Mutations in a nanobody directed at a DUF1033 protein

The target was the DUF1033 domain-containing protein of Granulicatella balaenopterae.

Target sequence: MFQVKVMRGYSEPWWFFEDWQEDVINSQSYQGLATAKIAFNQLKEEYKVQFDHMKAKNNYCIAFWNDNDIEFCEECDDDVQIFTGILIVDQNNQLVIEKEVGEKSVKES

Starting nanobody, numbered sequentially like the target: QVQLQESGGGLVQAGGSLRLSCAVSGITVSSAIMYWYRQAPGKQRELVAIIFLSGFILYADSAKGRFTISRDNTKNTVYLQMDNLKPEDTAVYYCNALYKLRNYWGQGTQVTVSS

Here is the predicted structure of the unmutated complex.
Amino acid sequence: MFQVKVMRGYSEPWWFFEDWQEDVINSQSYQGLATAKIAFNQLKEEYKVQFDHMKAKNNYCIAFWNDNDIEFCEECDDDVQIFTGILIVDQNNQLVIEKEVGEKSVKES
Amino acid sequence: QVQLQESGGGLVQAGGSLRLSCAVSGITVSSAIMYWYRQAPGKQRELVAIIFLSGFILYADSAKGRFTISRDNTKNTVYLQMDNLKPEDTAVYYCNALYKLRNYWGQGTQVTVSS
Repeated sequence: MFQVKVMRGYSEPWWFFEDWQEDVINSQSYQGLATAKIAFNQLKEEYKVQFDHMKAKNNYCIAFWNDNDIEFCEECDDDVQIFTGILIVDQNNQLVIEKEVGEKSVKES
Repeated sequence: QVQLQESGGGLVQAGGSLRLSCAVSGITVSSAIMYWYRQAPGKQRELVAIIFLSGFILYADSAKGRFTISRDNTKNTVYLQMDNLKPEDTAVYYCNALYKLRNYWGQGTQVTVSS
């Protein structure tokens, strides 16, 4: 069971602060990783058109933003950049990280 | 101002068909990712189908081969054609739009499949 999540908040999706799940605005469950990857890639291509900026931490953890998407944060006493994030997590809410070709079994054992 | 209204639910015999409609106002359906969900009593809400902005479609395993999502941009409506219905398909079916990072939900339409 894998989930593709969309997050919106004051930070990129890869920080995983203690209450990070409160920033999740959409979550979709998939039985298989292959289907989750297809859905993630569709969201990625759609958001690339909708947002001016994109930054990826991993293949399946990406932040998007527009410079004008700013919100006053009372706790910060300042304006903050709003980020939209997409990610794939497993059933334990652990980020799915796909190793590049050539990875050795040493890391996996 | 964004509104989603489902219709087309009802009581149907096992093996029958229903077509659900989700009429959308306040946004253009082609500008949103459109979802069908369902929720049976005592169960978690589950995905049925997605149609992305591009028109790319995904189905949940339970829906593949029996259900068809479609989008009519002229009528600003999303459909779910449900064929070969089973008692296990009994649920409230919800239309959902993800538009500019906001979720909009309809009130749902009841589908009841009798054996």

All structures and changes in binding were computed predictions, and none was checked by experiment.

The first step, F52→N, replaced an aromatic ring in the binder's CDR2 with a small amide. The starting design could not be placed reliably on the target, so F52 had no assignable partners. The mutation was predicted to impair binding. The variant's placement was also uncertain, leaving no contacts to explain the result.

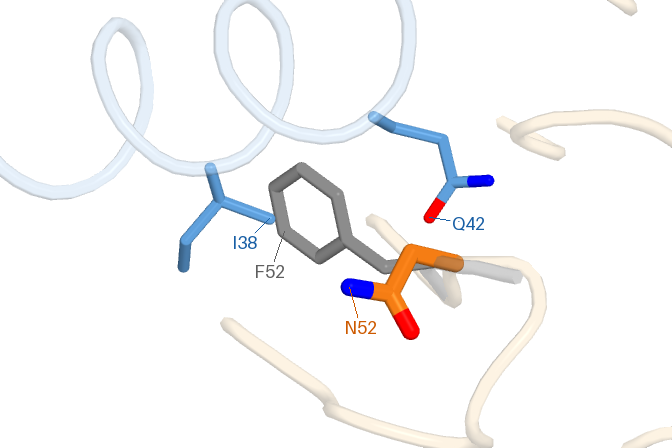
F52→N near target I38 and Q42, with the old binder laid onto the new pose, the old side chain gray, the new one orange and target residues blue. Throughout, dashed lines are the polar contacts of just the one model drawn; the text counts only contacts that most of the models share.

The second step made the neighbouring leucine, whose partners were likewise unknown, polar through L53→N. Relative to the starting design, this weakened the predicted association. No dependable binding mode emerged.

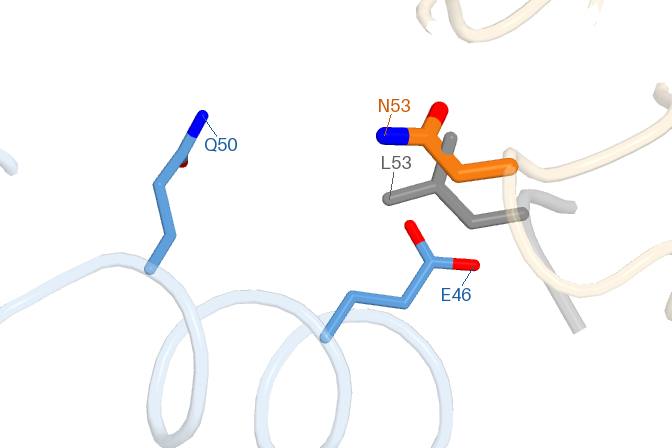
L53→N beside target E46 and Q50.

The third step put a positive charge at the same position with L53→K. This variant's modelled engagement with the target faded, and its position remained unresolved. Both replacements of L53 suggested a preference for a nonpolar side chain, and the starting sequence remained the working design.

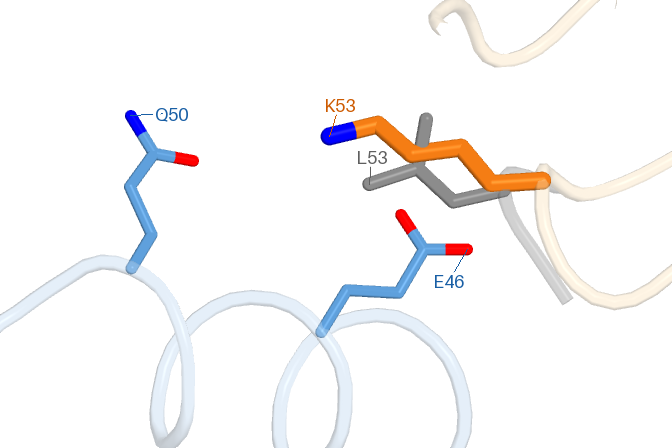
L53→K beside target E46 and Q50.

The fourth step combined L53→M and L58→I in CDR2 with K100→I in CDR3, all at positions without established contacts. This binder was a stronger predicted hit than the working design and replaced it. A defined complex now appeared, in which M53 lay against target E46 and formed a backbone hydrogen bond with it. I58 rested on target Y30, T35 and A39, while I100 only grazed target Q50. Flexible methionine and branched isoleucine may have fitted the target's helix and adjacent strand better than the leucines, but no single mutation could be credited.

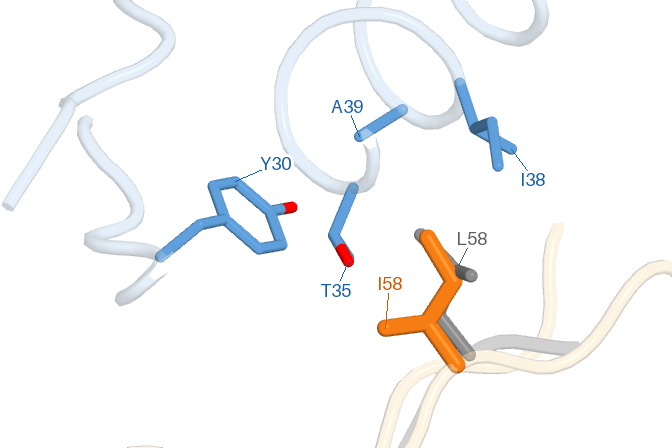
L58→I among target Y30, T35, I38 and A39.

The fifth step, F56→R, changed a CDR2 ring that lay on I38 and Q42 of the target helix. It was predicted to impair binding severely, and the variant had no reliable placement. A charged guanidinium group was presumably a poor substitute for a ring covering an isoleucine and the aliphatic part of a glutamine.

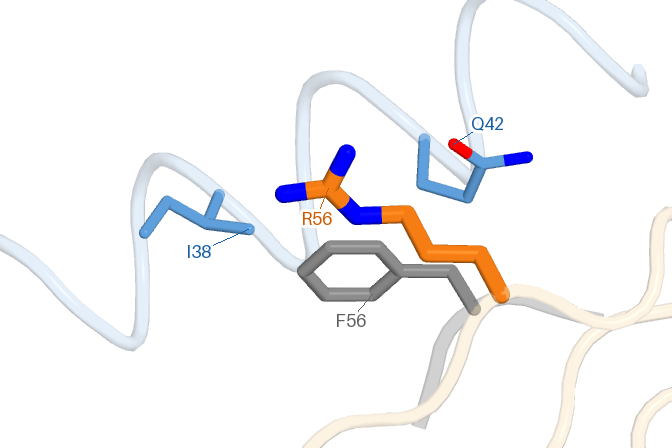
F56→R beside target I38 and Q42.

In the sixth step, I50→R altered a CDR2 residue that touched target Y30. Relative to the working design, it greatly weakened the modelled association, and the binding mode became uncertain. The likely cost was forcing a long, charged side chain into a space suited to a compact, nonpolar one.

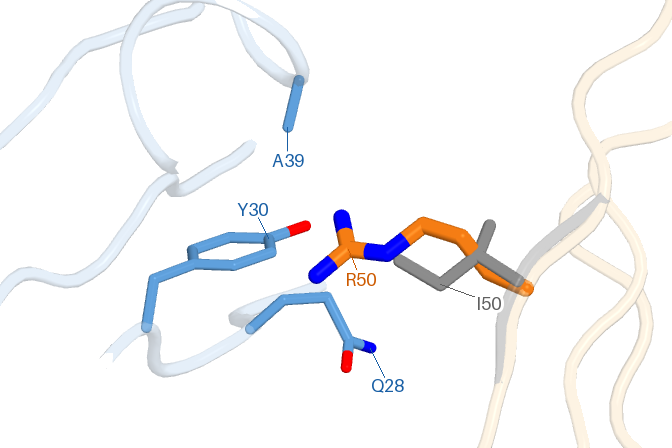
I50→R near target Q28, Y30 and A39, with the variant laid onto the earlier design's pose.

The seventh step, I33→W, enlarged a CDR1 residue that leaned on target E46. The variant's computed engagement fell sharply, and no trustworthy complex was obtained. Tryptophan is also hydrophobic, so its bulk was the more plausible problem, perhaps holding the binder away from the helix.

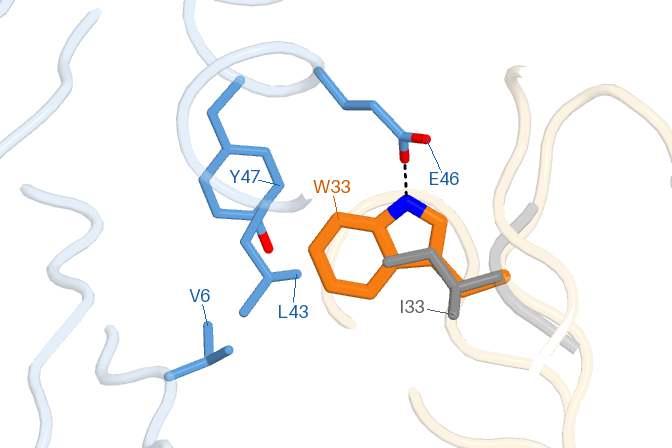
I33→W with target V6, L43, E46 and Y47.

The eighth step introduced M53→H where methionine lay along target E46 and shared a backbone hydrogen bond with it. This binder was a much weaker predicted hit than the working design and lacked a settled orientation. A rigid, polar imidazole may have been unable to follow the surface as methionine did.

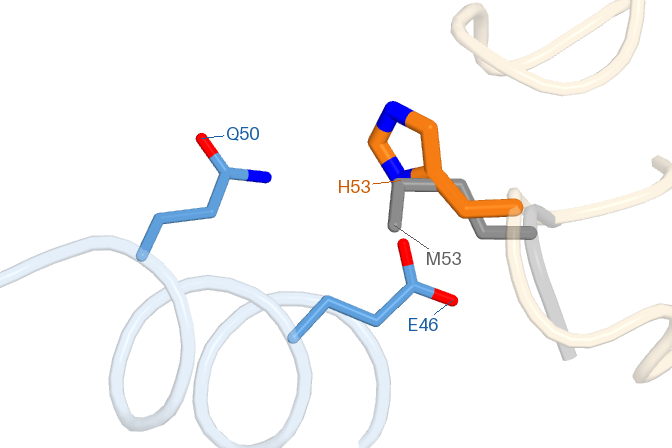
M53→H beside target E46 and Q50.

The ninth step joined F52→Y, L98→R and N103→K. F52 had covered target A39, Q42 and E46. In CDR3, L98 had touched target N26, while N103 had hydrogen-bonded to that residue and to the backbone of target I25. Together the mutations were predicted to impair binding heavily, leaving no reliable complex. They altered the contacts with helix and strand at once, so blame could not be divided, although lysine cannot both donate and accept hydrogen bonds as asparagine's amide does.

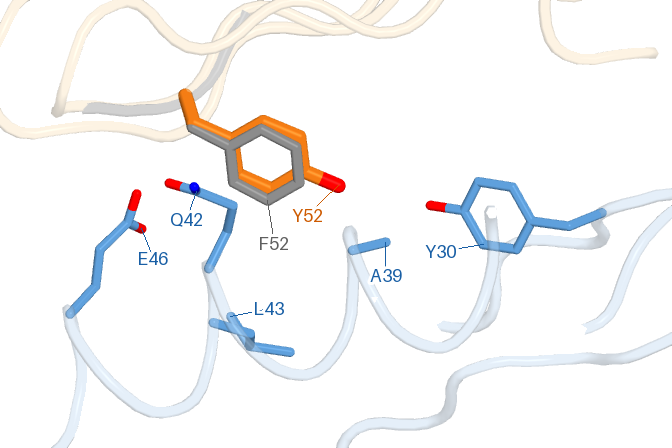
F52→Y near target Y30, A39, Q42, L43 and E46, with the variant laid onto the earlier design's pose.

The tenth step made F52→I, S54→K and F56→N within CDR2. The two rings had spanned target I38, A39, Q42 and E46, and S54 had hydrogen-bonded to target Q42. Compared with the working design, the set markedly weakened the predicted association, and the binder could no longer be positioned with confidence. Removing both rings and the serine hydroxyl plausibly dismantled much of its hold on the helix.

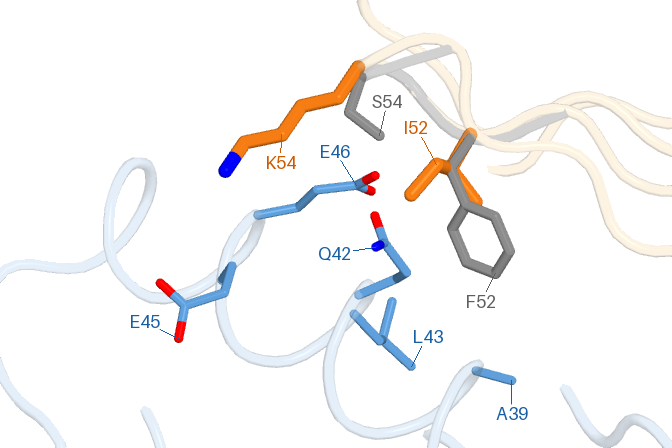
F52→I and S54→K near target A39, Q42, L43, E45 and E46, with the variant laid onto the earlier design's pose.

The eleventh step returned to F52→N, now with the ring seated on target A39, Q42 and E46. Modelled engagement dropped steeply, and the defined binding mode disappeared. This mutation isolated position 52 and suggested that a small amide could not replace its broad nonpolar surface.

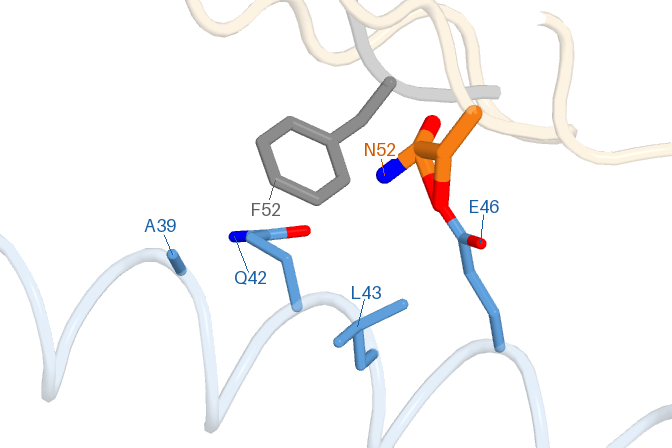
F52→N with target A39, Q42, L43 and E46.

The twelfth step combined I33→Y, M53→H and F56→R. The first two positions had contacted target E46, and the third target I38 and Q42. The binder was predicted to be a far weaker hit than the working design, with no dependable placement. M53→H and F56→R had each been unfavorable alone, so the tyrosine's effect could not be judged.

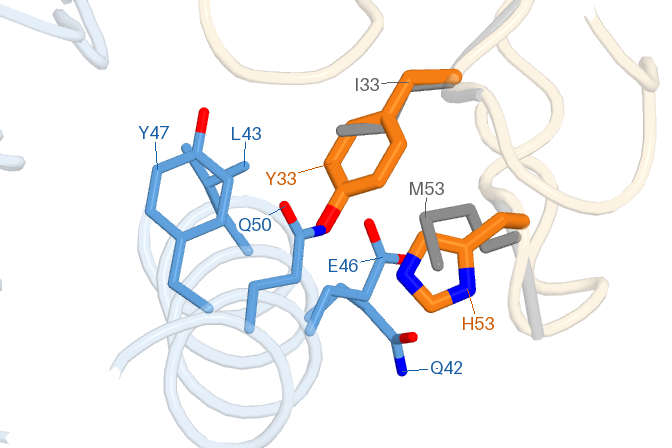
I33→Y and M53→H near target Q42, L43, E46, Y47 and Q50, with the variant laid onto the earlier design's pose.

The thirteenth step, Y35→F, removed the hydroxyl from a CDR1 ring resting on target Q28. It was predicted to improve binding greatly and was carried forward. F35 still met target Q28, while binder L47 reached target Y30, F52 reached target L43, and S54 gained a backbone hydrogen bond to target E46. Binder Y37 lost its hydrogen bond and packing with target Q28, and I58 left target T35. The hydroxyl may have been costly to bury or simply in the way, so that its removal let the interface settle more closely.

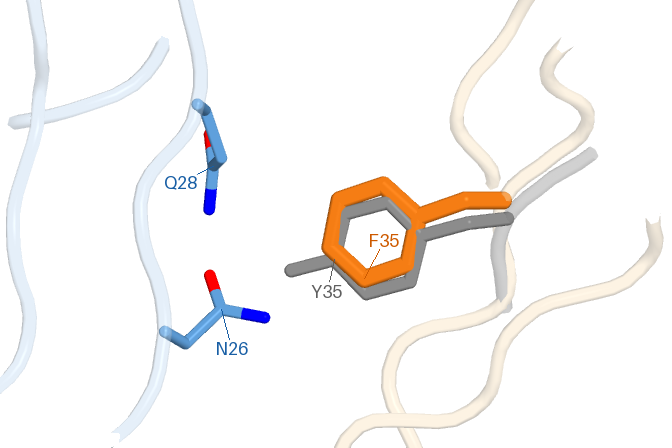
Y35→F beside target N26 and Q28.

The fourteenth step restored two original residues, through M53→L and I58→L, and added L98→T. M53 had engaged target E46, I58 target I38 and A39, and L98 target N26. Relative to the new working design, these mutations greatly weakened the computed association and left the complex unresolved. This fitted a role for M53 and I58, but the threonine could equally have been responsible.

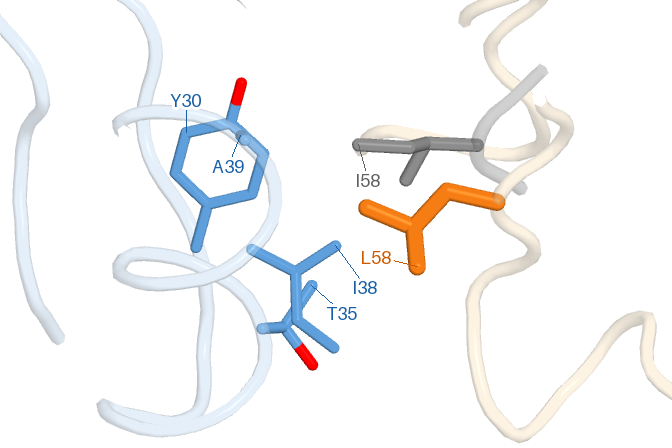
I58→L among target Y30, T35, I38 and A39.

The fifteenth step applied L98→T alone, shortening the side chain that lay on target N26. The variant's predicted engagement faded substantially. Threonine scarcely reached that asparagine, and binder F35, L47 and F52 lost their respective contacts with target Q28, Y30 and L43. New contacts, including a hydrogen bond from binder Y37 to target Q28, did not compensate. Leucine's nonpolar reach therefore seemed to support the seating of the wider interface.

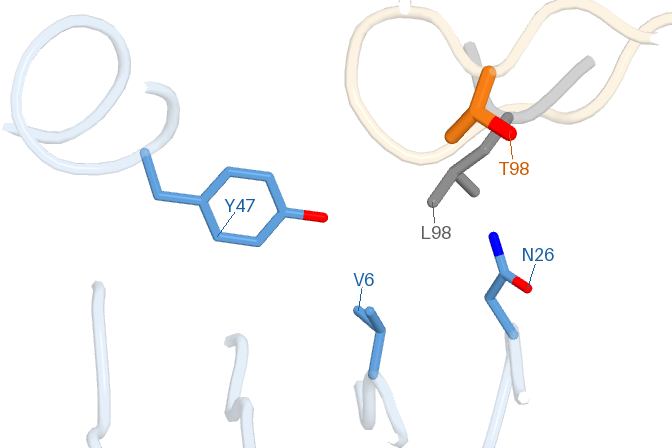
L98→T with target V6, N26 and Y47.

The sixteenth step repeated M53→H, at the contact with target E46, in the design carrying F35. This binder was a much weaker predicted hit than the working design. Histidine kept the packing and backbone hydrogen bond and even added another hydrogen bond to target E46. Elsewhere, binder L101 met target Y47 and I58 left target I38. These contacts did not readily explain so large a loss, although stripping water from two polar groups may have cost more than their new bond returned.

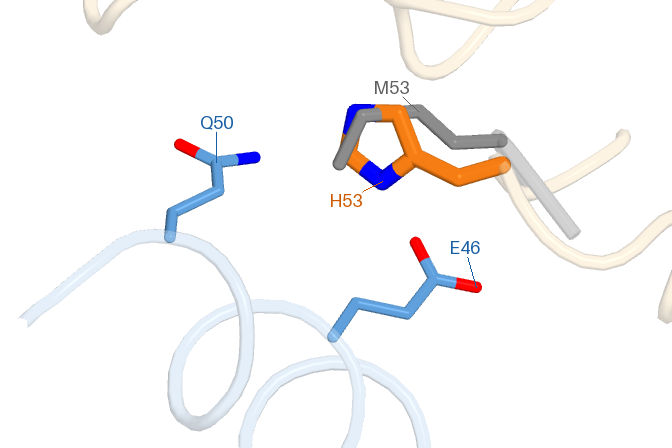
M53→H beside target E46 and Q50.

The seventeenth step brought together F35→L, I50→D and F52→Y. F35 had touched target Q28, I50 target Y30, and F52 target A39, Q42, L43 and E46. The combination was predicted to impair binding severely. L35 retained its partner, D50 hydrogen-bonded to target Y30, and Y52 hydrogen-bonded to target Q28 but left target A39. Binder S54 also lost its bond to target Q42. Burying a carboxylate and a hydroxyl may have outweighed the new bonds, though the individual effects were inseparable.

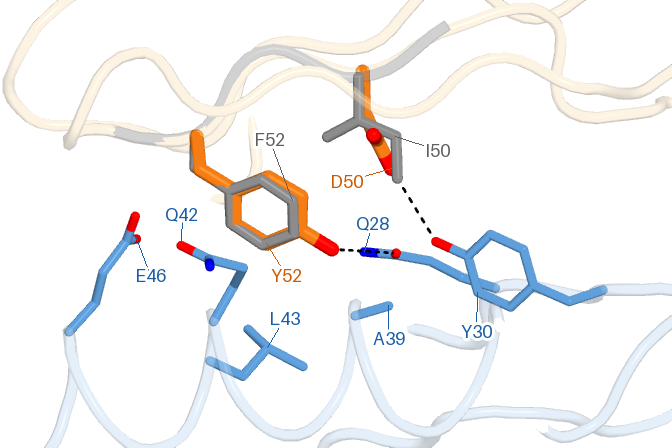
F52→Y and I50→D with target Q28, Y30, A39, Q42, L43 and E46.

The eighteenth step revisited F56→R, with the ring still lying on target I38 and Q42. Against the working design, it sharply weakened the predicted association. Arginine kept contact with the glutamine but not the isoleucine, while binder Y37 bonded to the backbone of target S27 and L101 touched target F51. As in the fifth step, losing the nonpolar cover over target I38 was a likely cause.

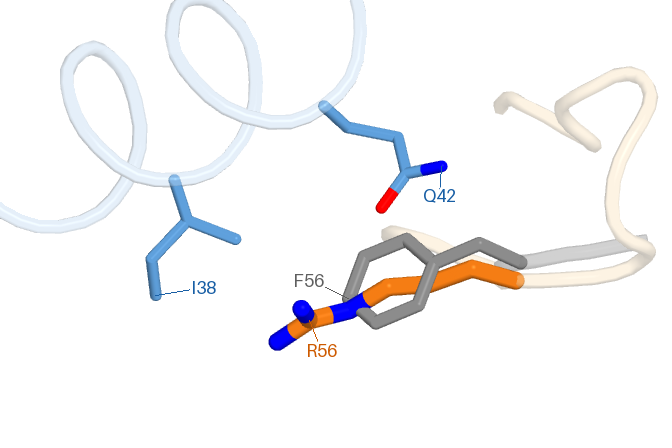
F56→R beside target I38 and Q42.

The nineteenth step, Y99→D, changed a CDR3 residue with no persistent target contact. The variant's modelled engagement intensified, and the mutation was kept. D99 only brushed target Y47, but binder M53 now met that tyrosine, L98 reached target V6, and Y37 hydrogen-bonded to the backbone of target S27. Binder I50 parted from target Y30, and L101 from target R8 and I25. The benefit appeared indirect, perhaps arising from a shift in the loop.

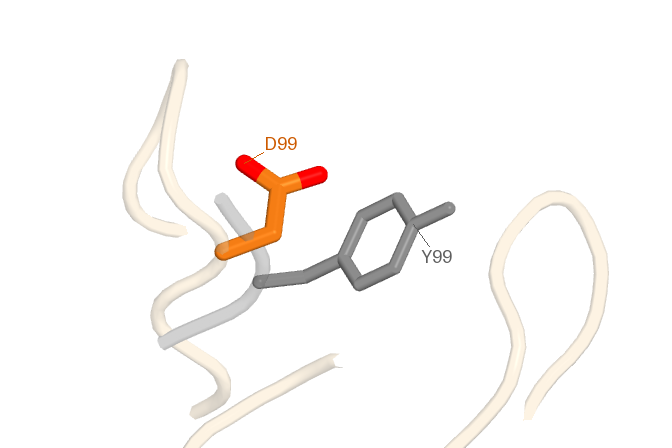
Y99→D, with no target residue close enough to be drawn.

The best design overall carried Y35→F, L53→M, L58→I, Y99→D and K100→I, and was predicted to bind far better than the start, through a confidently modelled interface.

Final sequence: QVQLQESGGGLVQAGGSLRLSCAVSGITVSSAIMFWYRQAPGKQRELVAIIFMSGFIIYADSAKGRFTISRDNTKNTVYLQMDNLKPEDTAVYYCNALDILRNYWGQGTQVTVSS

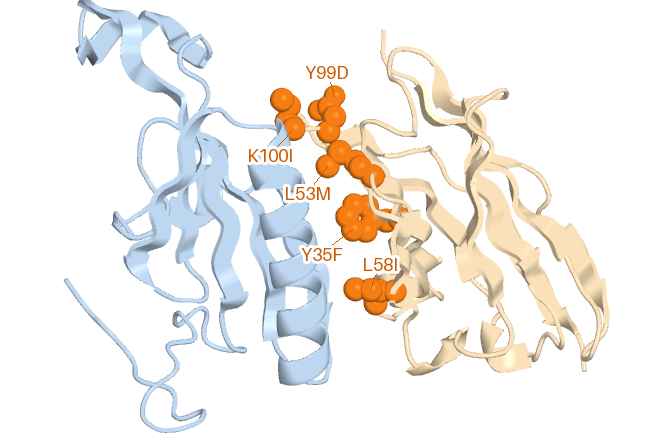
The whole final complex, with the target pale blue, the binder pale orange and side chains that differ from the start as orange spheres.

The predictions favored a binder that covered the target helix with a largely nonpolar CDR2. This meant phenylalanine at 52 over target A39, Q42, L43 and E46, phenylalanine at 56 over target I38 and Q42, and flexible methionine at 53 along target E46, Y47 and Q50. Binder S54 supplied hydrogen bonds to target Q42 and E46. I58 on target A39 and I100 on target Q50 and F51 flanked this patch, though neither was tested alone.

Against the target's strands, the predictions favored phenylalanine over tyrosine at binder position 35, facing target Q28, and leucine at 98, reaching target V6, I25 and N26. Binder L47 covered target Y30, while Y37, N96 and N103 hydrogen-bonded along target I25 to S27. Aspartate was preferred to tyrosine at 99, on the margin of the interface. The changes to avoid were a bulky ring at 33, arginine at 50 or 56, polar replacements at 52 or 53, and a short polar residue at 98. Where nonpolar side chains were traded for extra hydrogen bonds, the modelled binding did not benefit.